The target was a response regulatory domain-containing protein from Paenibacillaceae.

Target sequence: MHVFLDDYRSCPKGFVLATNAEECLMLLREGDIDILSLDYELGPDSMNGGEVAAAIVREGLYPRQIYLHTSSMYGKRQMYEMLYCNKPDSVVIHNGPMTVEVMLGVAAEVEKL

Starting minibinder: QRKKRFIDELQQAFADSRQLNKDAEDALIAAGVGPKERKKIMKPIKAANMKKLAARLRRIRKRFA

In silico complex, binder last:
């Protein structure tokens, strides 16, 4: 399963949209996530993506791969450093958004007839 | 097809939960409840809807296991 955490952008095909930190953590705690793409800014009066990253580290909730699609340079750096420094060897943390190739690969997964 | 249906069911469960919260808060706004009191009233409502969502997600996962 692939998860896209964002409060306003369109969800890529083949991803499950989480619009806030609580939804995202609910999915993370059930496990079986391959790709997680995080945003930092999740709206006013809400936990941000940095708080999700902290919970991943604290509770050992790492998906196989994490991408960071935030436009916040501060938020991206904070999340990347926290996730990378604490990651299991098998987990990949990307310091940036998914490529078009990655998104097309996930979309192809669900377009099979 | 099965993978797409699983994703769609998860997405619908989240969408329905979001709509329940929105409908509850819209009713409070229509009743003239201010922002501070709405936040207070909505907290237990959101918690209850989150519990419903968690149970629904577990049923979906079991059905598609």
């Amino acid at each position: 399963m692939h998860v896209f955490l964002d409060d306003y952008r369109s969800c890529p095909k083949g991803f499950v949209l989480a619009t806030n930190a609580e939804e995202c953590l609910m999915l993370l705690r059930e496990g079986d996530i391959d790709i997680l793409s995080l945003d930092y800014e999740l709206g006013p009066d809400s936990m941000n993506g940095g708080e999700v990253a902290a919970a991943i580290v604290r509770e050992g909730l790492y998906p196989r791969q994490i991408y960071l699609h935030t436009s916040s340079m501060y938020g991206k750096r904070q999340m990347y450093e926290m996730l990378y420094c604490n990651k299991p060897d098998s987990v990949v943390i990307h310091n940036g958004p998914m490529t078009v190739e990655v998104m097309l690969g996930v979309a192809a997964e669900v377009e099979k007839l | 097809q099965r993978k797409k249906r699983f994703i769609d069911e998860l997405q619908q469960a989240f969408a329905d939960s979001r709509q329940l919260n929105k409908d509850a808060e819209d009713a409070l706004i229509a009743a003239g409840v201010g922002p501070k009191e709405r936040k207070k009233i909505m907290k237990p409502i959101k918690a209850a809807n989150m519990k419903k969502l968690a149970a629904r997600l577990r049923r979906i996962r079991k059905r598609f296991a």

Every structure and outcome here was computed, by predicting the complex and rating its interface, rather than measured.

The first step combined F14W in the binder's first helix with R61Y in its second, and was predicted to be very damaging. F14 had rested against target V16, E23 and L27, while R61 had lain against target E30 and formed a salt bridge with D32. The variant could not be placed reliably on the target, and neither change could be blamed alone.

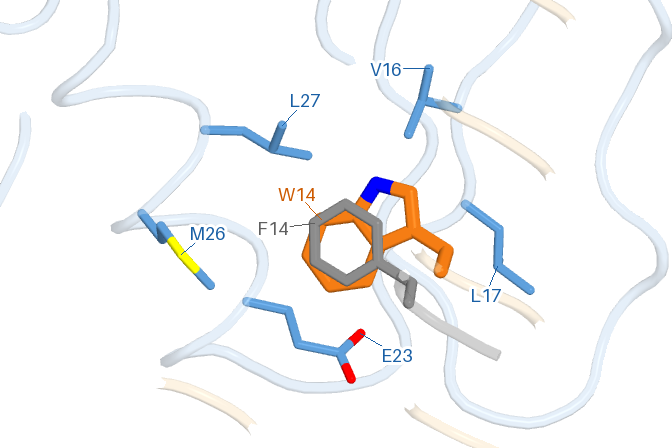
F14W, with the old side chain in gray, the new one in orange and target V16, L17, E23, M26 and L27 in blue. The close-ups each come from a single predicted structure, whose polar contacts are dashed; some don't hold up in repeat predictions, and the text doesn't count them.

With L10Y and F14Y, both in the first helix, the modelled interface deteriorated sharply. Both original side chains had touched target V16, and no dependable binding mode emerged for the tyrosines. Their added bulk and hydroxyl groups may have suited this largely nonpolar patch poorly.

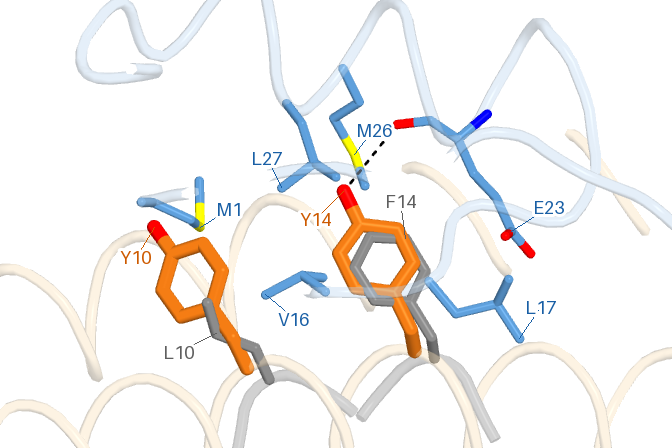
L10Y and F14Y, with target M1, V16, E23 and L27.

K3R, near the start of the first helix, was predicted to be tolerated, with no gain to carry forward. Arginine kept the positive charge and the salt bridge to target E109, but lost the lysine's contact with target V110.

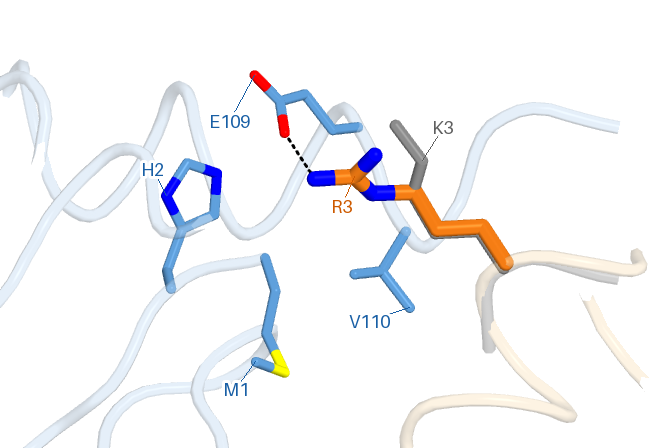
K3R beside target M1, H2, E109 and V110.

K3M also left the modelled interface about as good as before, and was not kept. The uncharged methionine gave up target E109 and V110 and only grazed L113, while binder K39 gained a salt bridge to target D45. Either the bridge at position 3 mattered little or the new one made up for it.

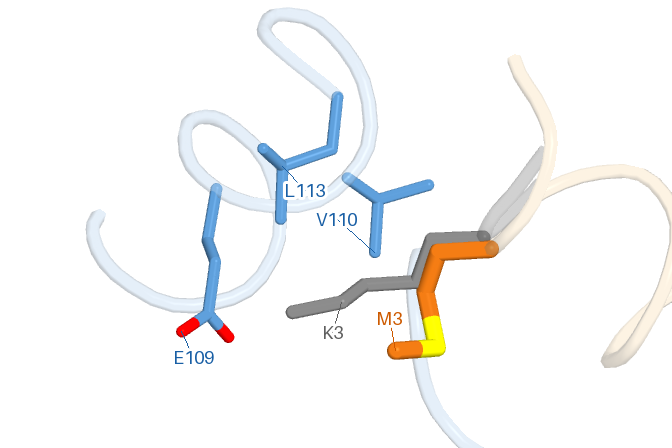
K3M with target E109, V110 and L113.

Q1R, at the binder's N-terminus, was expected to give a weaker binder. Glutamine had only brushed target K112 and L113, whereas arginine formed a backbone-to-backbone hydrogen bond with L113. Binder K39 again paired with target D45, but binder I7 and F14 lost their contacts with target G14 and V16, respectively, which may have outweighed the gains.

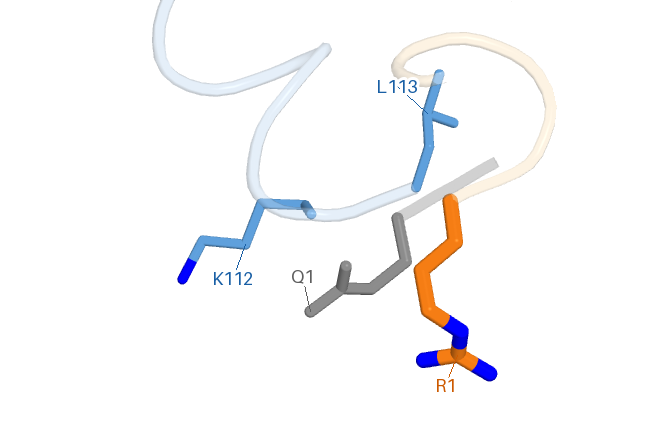
Q1R next to target K112 and L113.

The modelled interface deteriorated with I7L in the first helix. Leucine sat against target G14 as isoleucine had, and binder R61 gained a hydrogen bond to the backbone of target G31. These contacts did not explain the decline.

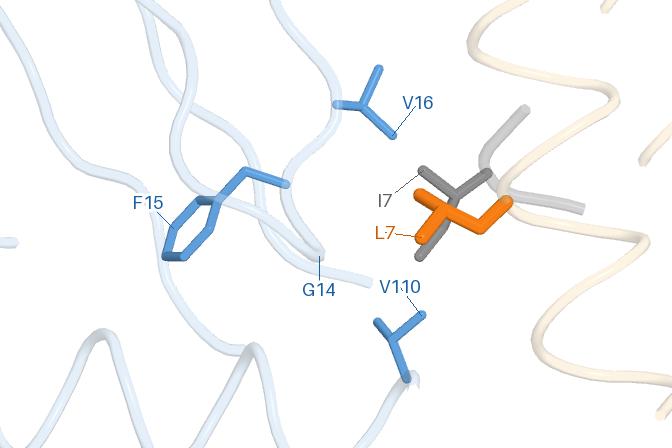
I7L with target G14, F15, V16 and V110.

L10Q was predicted to be damaging. Glutamine retained the leucine's contact with target V16, and binder R61 added hydrogen bonds to the backbone of target E30 and G31. A polar amide was probably a poorer partner for valine than a hydrocarbon side chain.

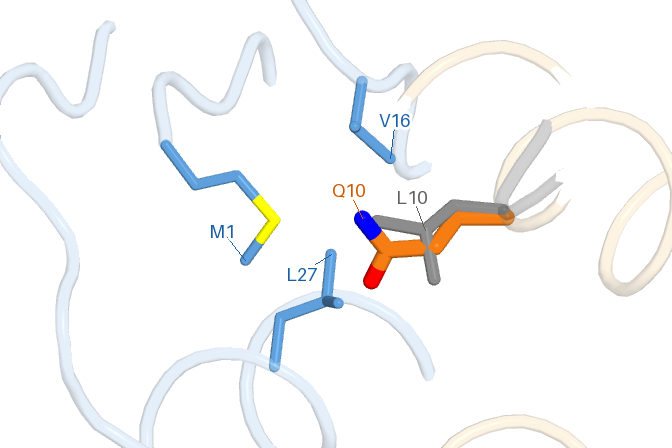
L10Q alongside target M1, V16 and L27.

The next step paired F14L with L53R and was expected to yield a much weaker binder. F14 had covered target V16, E23 and L27, and L53, in the second helix, had leaned on target M26. The variant had no trustworthy placement. A charge beside the methionine was a plausible cause, though this step alone could not separate the changes.

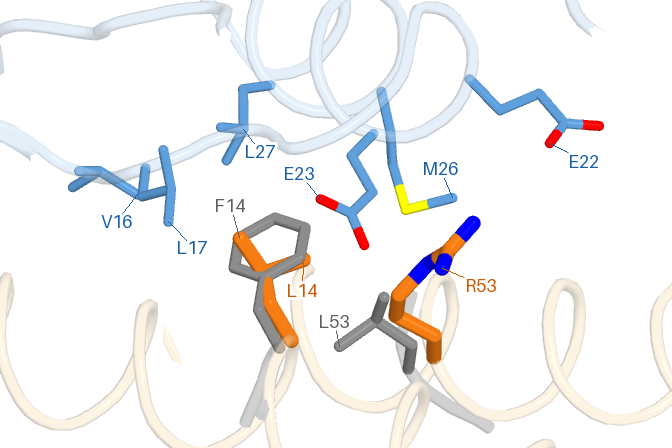
F14L and L53R, with target V16, E22, E23, M26 and L27.

I7Y made the modelled interface deteriorate. Isoleucine had fitted against target G14, but with tyrosine the binder's position became uncertain. Glycine lets a helix approach closely, which may have left too little room for an aromatic ring.

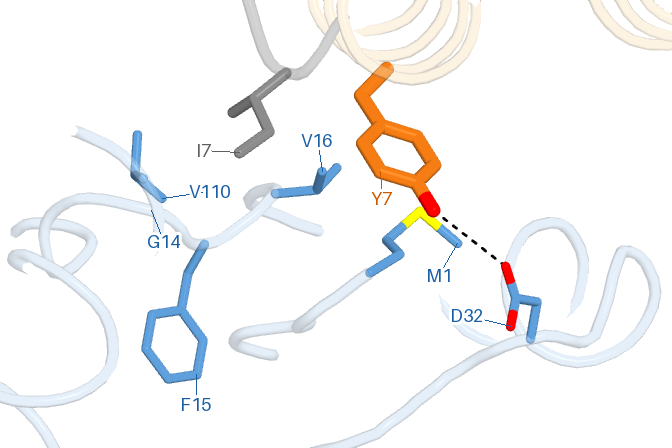
I7Y among target M1, G14, F15, V16, D32 and V110.

Together, F6G in the first helix and L53F in the second were predicted to be damaging. Position 6 lost its faint contact with target M1, and position 53 no longer held target M26. Binder M50 reached target E23, and binder R61 reached target M1 and the G31 backbone, without making up the difference. Glycine may have loosened its helix, or the rigid ring may have fitted less well than leucine.

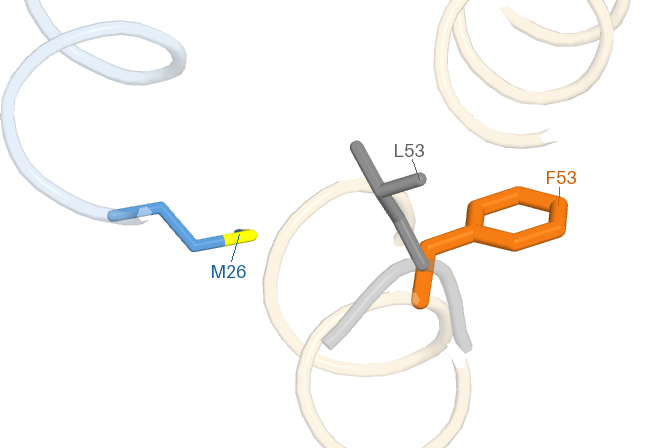
L53F and target M26.

L53W on its own was expected to weaken binding. Where leucine had met target M26, tryptophan left the complex without a well-defined arrangement. As with phenylalanine, the likely reading was that an aromatic ring suited this spot less than a smaller aliphatic group.

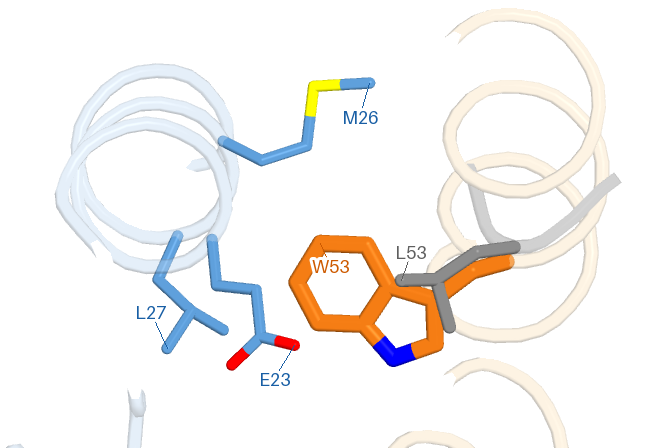
L53W with target E23, M26 and L27.

When Q1H and K4Y were made at the binder's N-terminal end, the modelled interface deteriorated. Histidine skimmed target L113, where glutamine had skimmed both K112 and L113. Tyrosine settled against target V110, which lysine had hardly reached, so the contacts offered no clear reason for the loss.

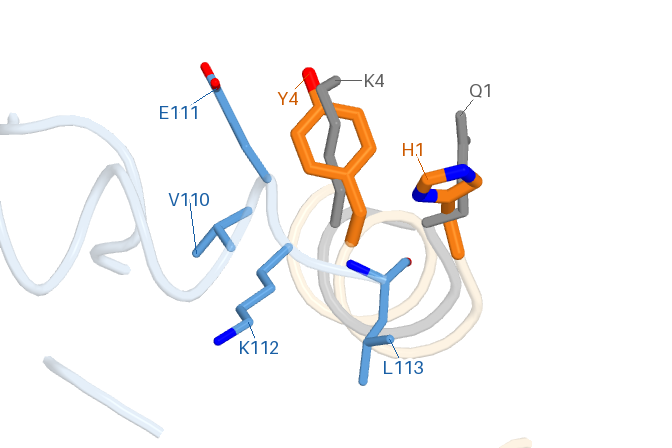
Q1H and K4Y near target V110, E111, K112 and L113.

F6Y was predicted to be damaging. The ring exchanged a marginal contact with target M1 for a hydrogen bond to target E30, and binder K39 bridged to target D45. The new bond may not have repaid the cost of taking its polar partners out of water.

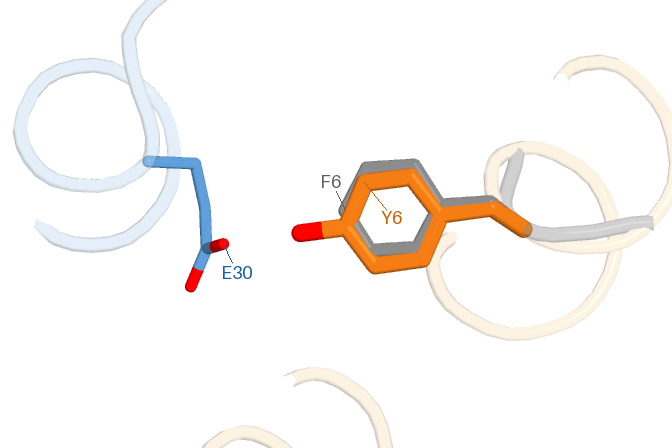
F6Y and target E30, with the old binder laid onto the new pose.

A weaker binder was expected from R61S. Arginine had run along target E30 and paired with the negative charge of D32, whereas serine scarcely reached E30. The loss of packing, of the charge pair, or of both could have been responsible.

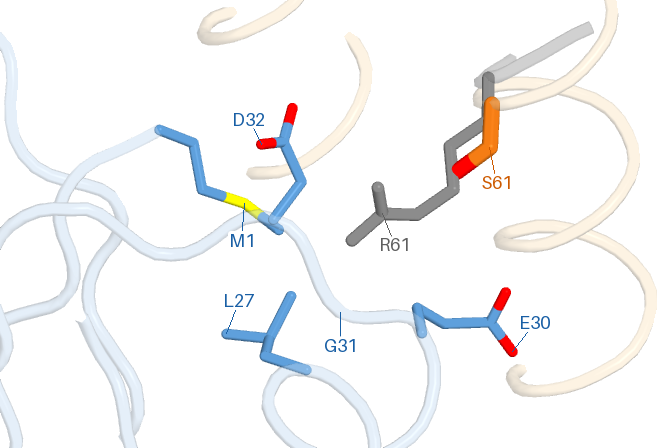
R61S with target M1, L27, E30, G31 and D32.

Combining F14K with R61S was predicted to be severely damaging. No reliable arrangement replaced the contacts of F14 with target V16, E23 and L27, or of R61 with target E30 and D32. Since R61S alone had cost less, lysine appeared to add to the harm, perhaps by bringing a charge to nonpolar side chains. The starting sequence remained the best design so far.

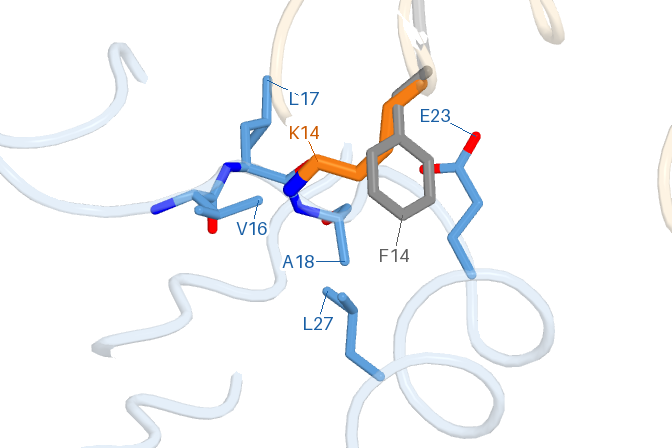
F14K with target V16, L17, A18, E23 and L27, the variant laid onto the earlier design's pose.

With F14L alone, the modelled interface improved, and this became the best design so far. Leucine kept the contact with target E23 but not those with V16 and L27, while binder L10 gained target M1 and binder M50 gained target E23. A smaller nonpolar side chain may have let both helices settle more comfortably. The result also pointed to L53R as the harmful change in the earlier pairing.

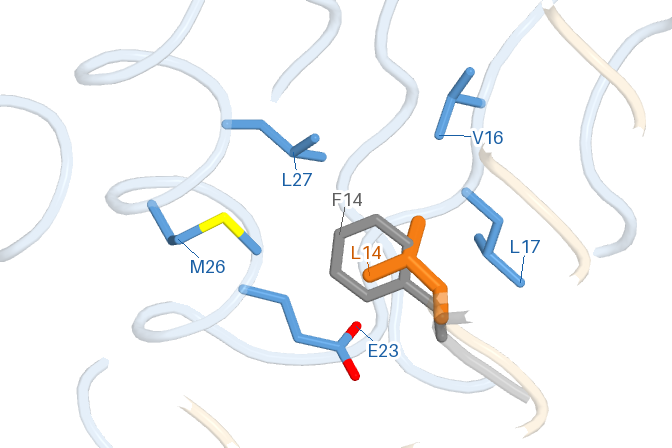
F14L with target V16, L17, E23, M26 and L27.

R18V, made in the first helix of that design, was expected to produce a far weaker binder. Arginine had hydrogen-bonded to the target's L17 backbone and to T19, lain against T19 and formed a salt bridge with E23. Short, uncharged valine could supply none of those polar interactions, which probably explained why the variant found no convincing position.

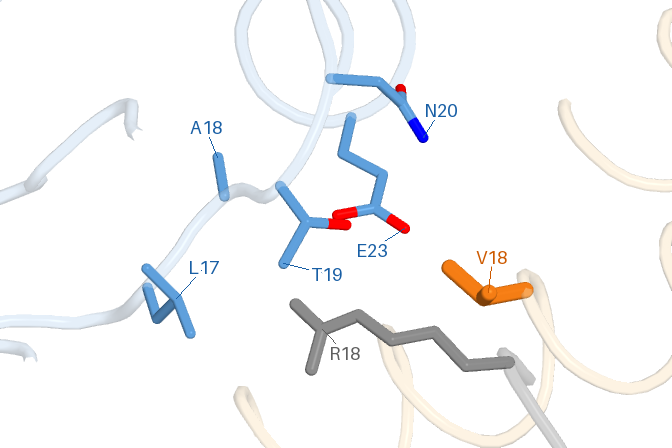
R18V beside target L17, A18, T19, N20 and E23.

R61I was predicted to be advantageous and was carried forward with F14L. In the best design so far, R61 had touched target E30 and hydrogen-bonded to its backbone, without the earlier bridge to D32. Isoleucine nestled against target M1 and E30, while binder F6 closed on target M1 and binder L57 on target L27. Set beside the serine result, this suggested that position 61 needed enough side chain to pack more than it needed a charge.

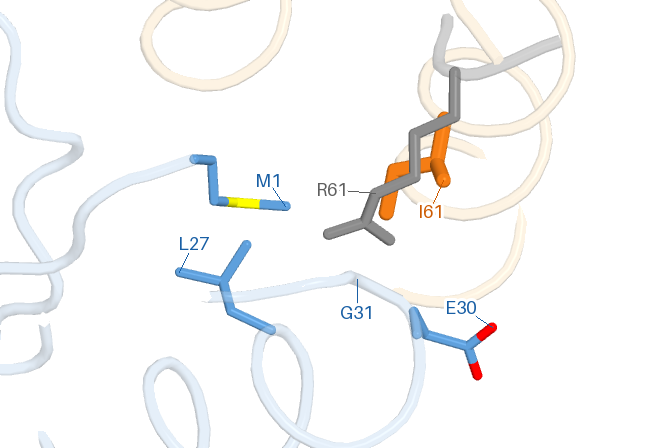
R61I with target M1, L27, E30 and G31.

On adding I7V in the first helix and L57V in the second, the modelled interface improved greatly, and both were kept. V7 stayed against target G14, and V57 held target M26 while releasing L27. Elsewhere, binder K4 came to rest on target V110 and binder A54 on target E30. The shorter side chains may have allowed a closer approach, but neither change was tested alone.

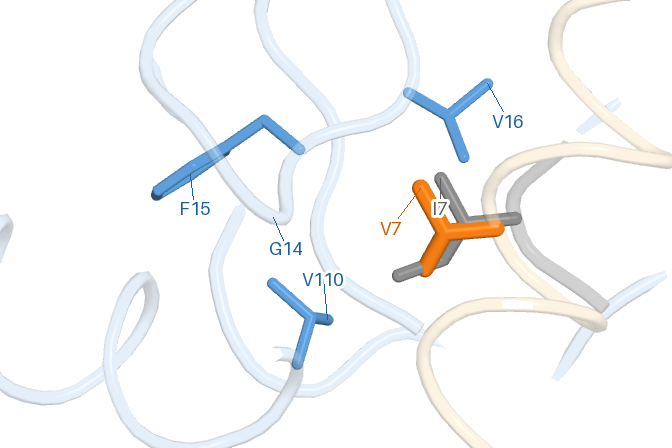
I7V with target G14, F15, V16 and V110.

The best design overall carried I7V, F14L, L57V and R61I. Its interface was modelled with confidence, and it was expected to be a much stronger binder than the starting design.

Final sequence: QRKKRFVDELQQALADSRQLNKDAEDALIAAGVGPKERKKIMKPIKAANMKKLAARVRRIIKRFA

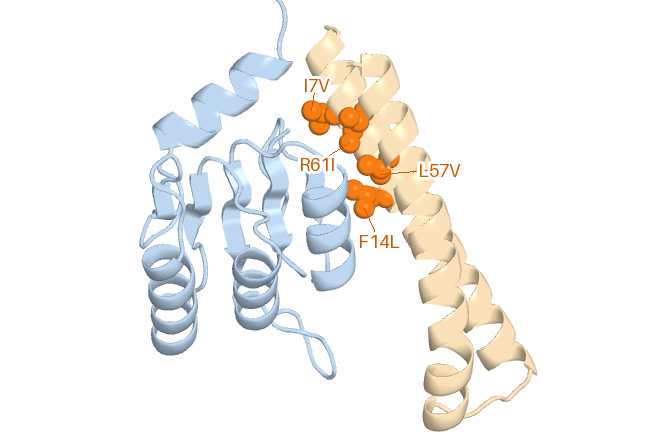
The whole final complex, with the target in pale blue, the binder in pale orange and the side chains that differ from the start as orange spheres.

For this target, the predictions favored compact nonpolar side chains on both helices. In the first, binder V7 met target G14, L10 met target M1 and V16, and L14 met target E23, with the ring of F6 on target M1. In the second, binder M50, L53, A54 and V57 gathered around target M26, and I61 covered target M1 and E30. The predictions also favored arginine at binder position 18, bonded to target L17, T19 and E23. Binder Q11 bonded to the backbone of target F15 and L17, and binder R58 paired with target E30, though neither was varied; position 3 accepted arginine or methionine. The models argued against tyrosine at binder position 6, leucine or tyrosine at 7, polar residues at 10, lysine or aromatic rings at 14, arginine or aromatic rings at 53, valine at 18 and serine at 61.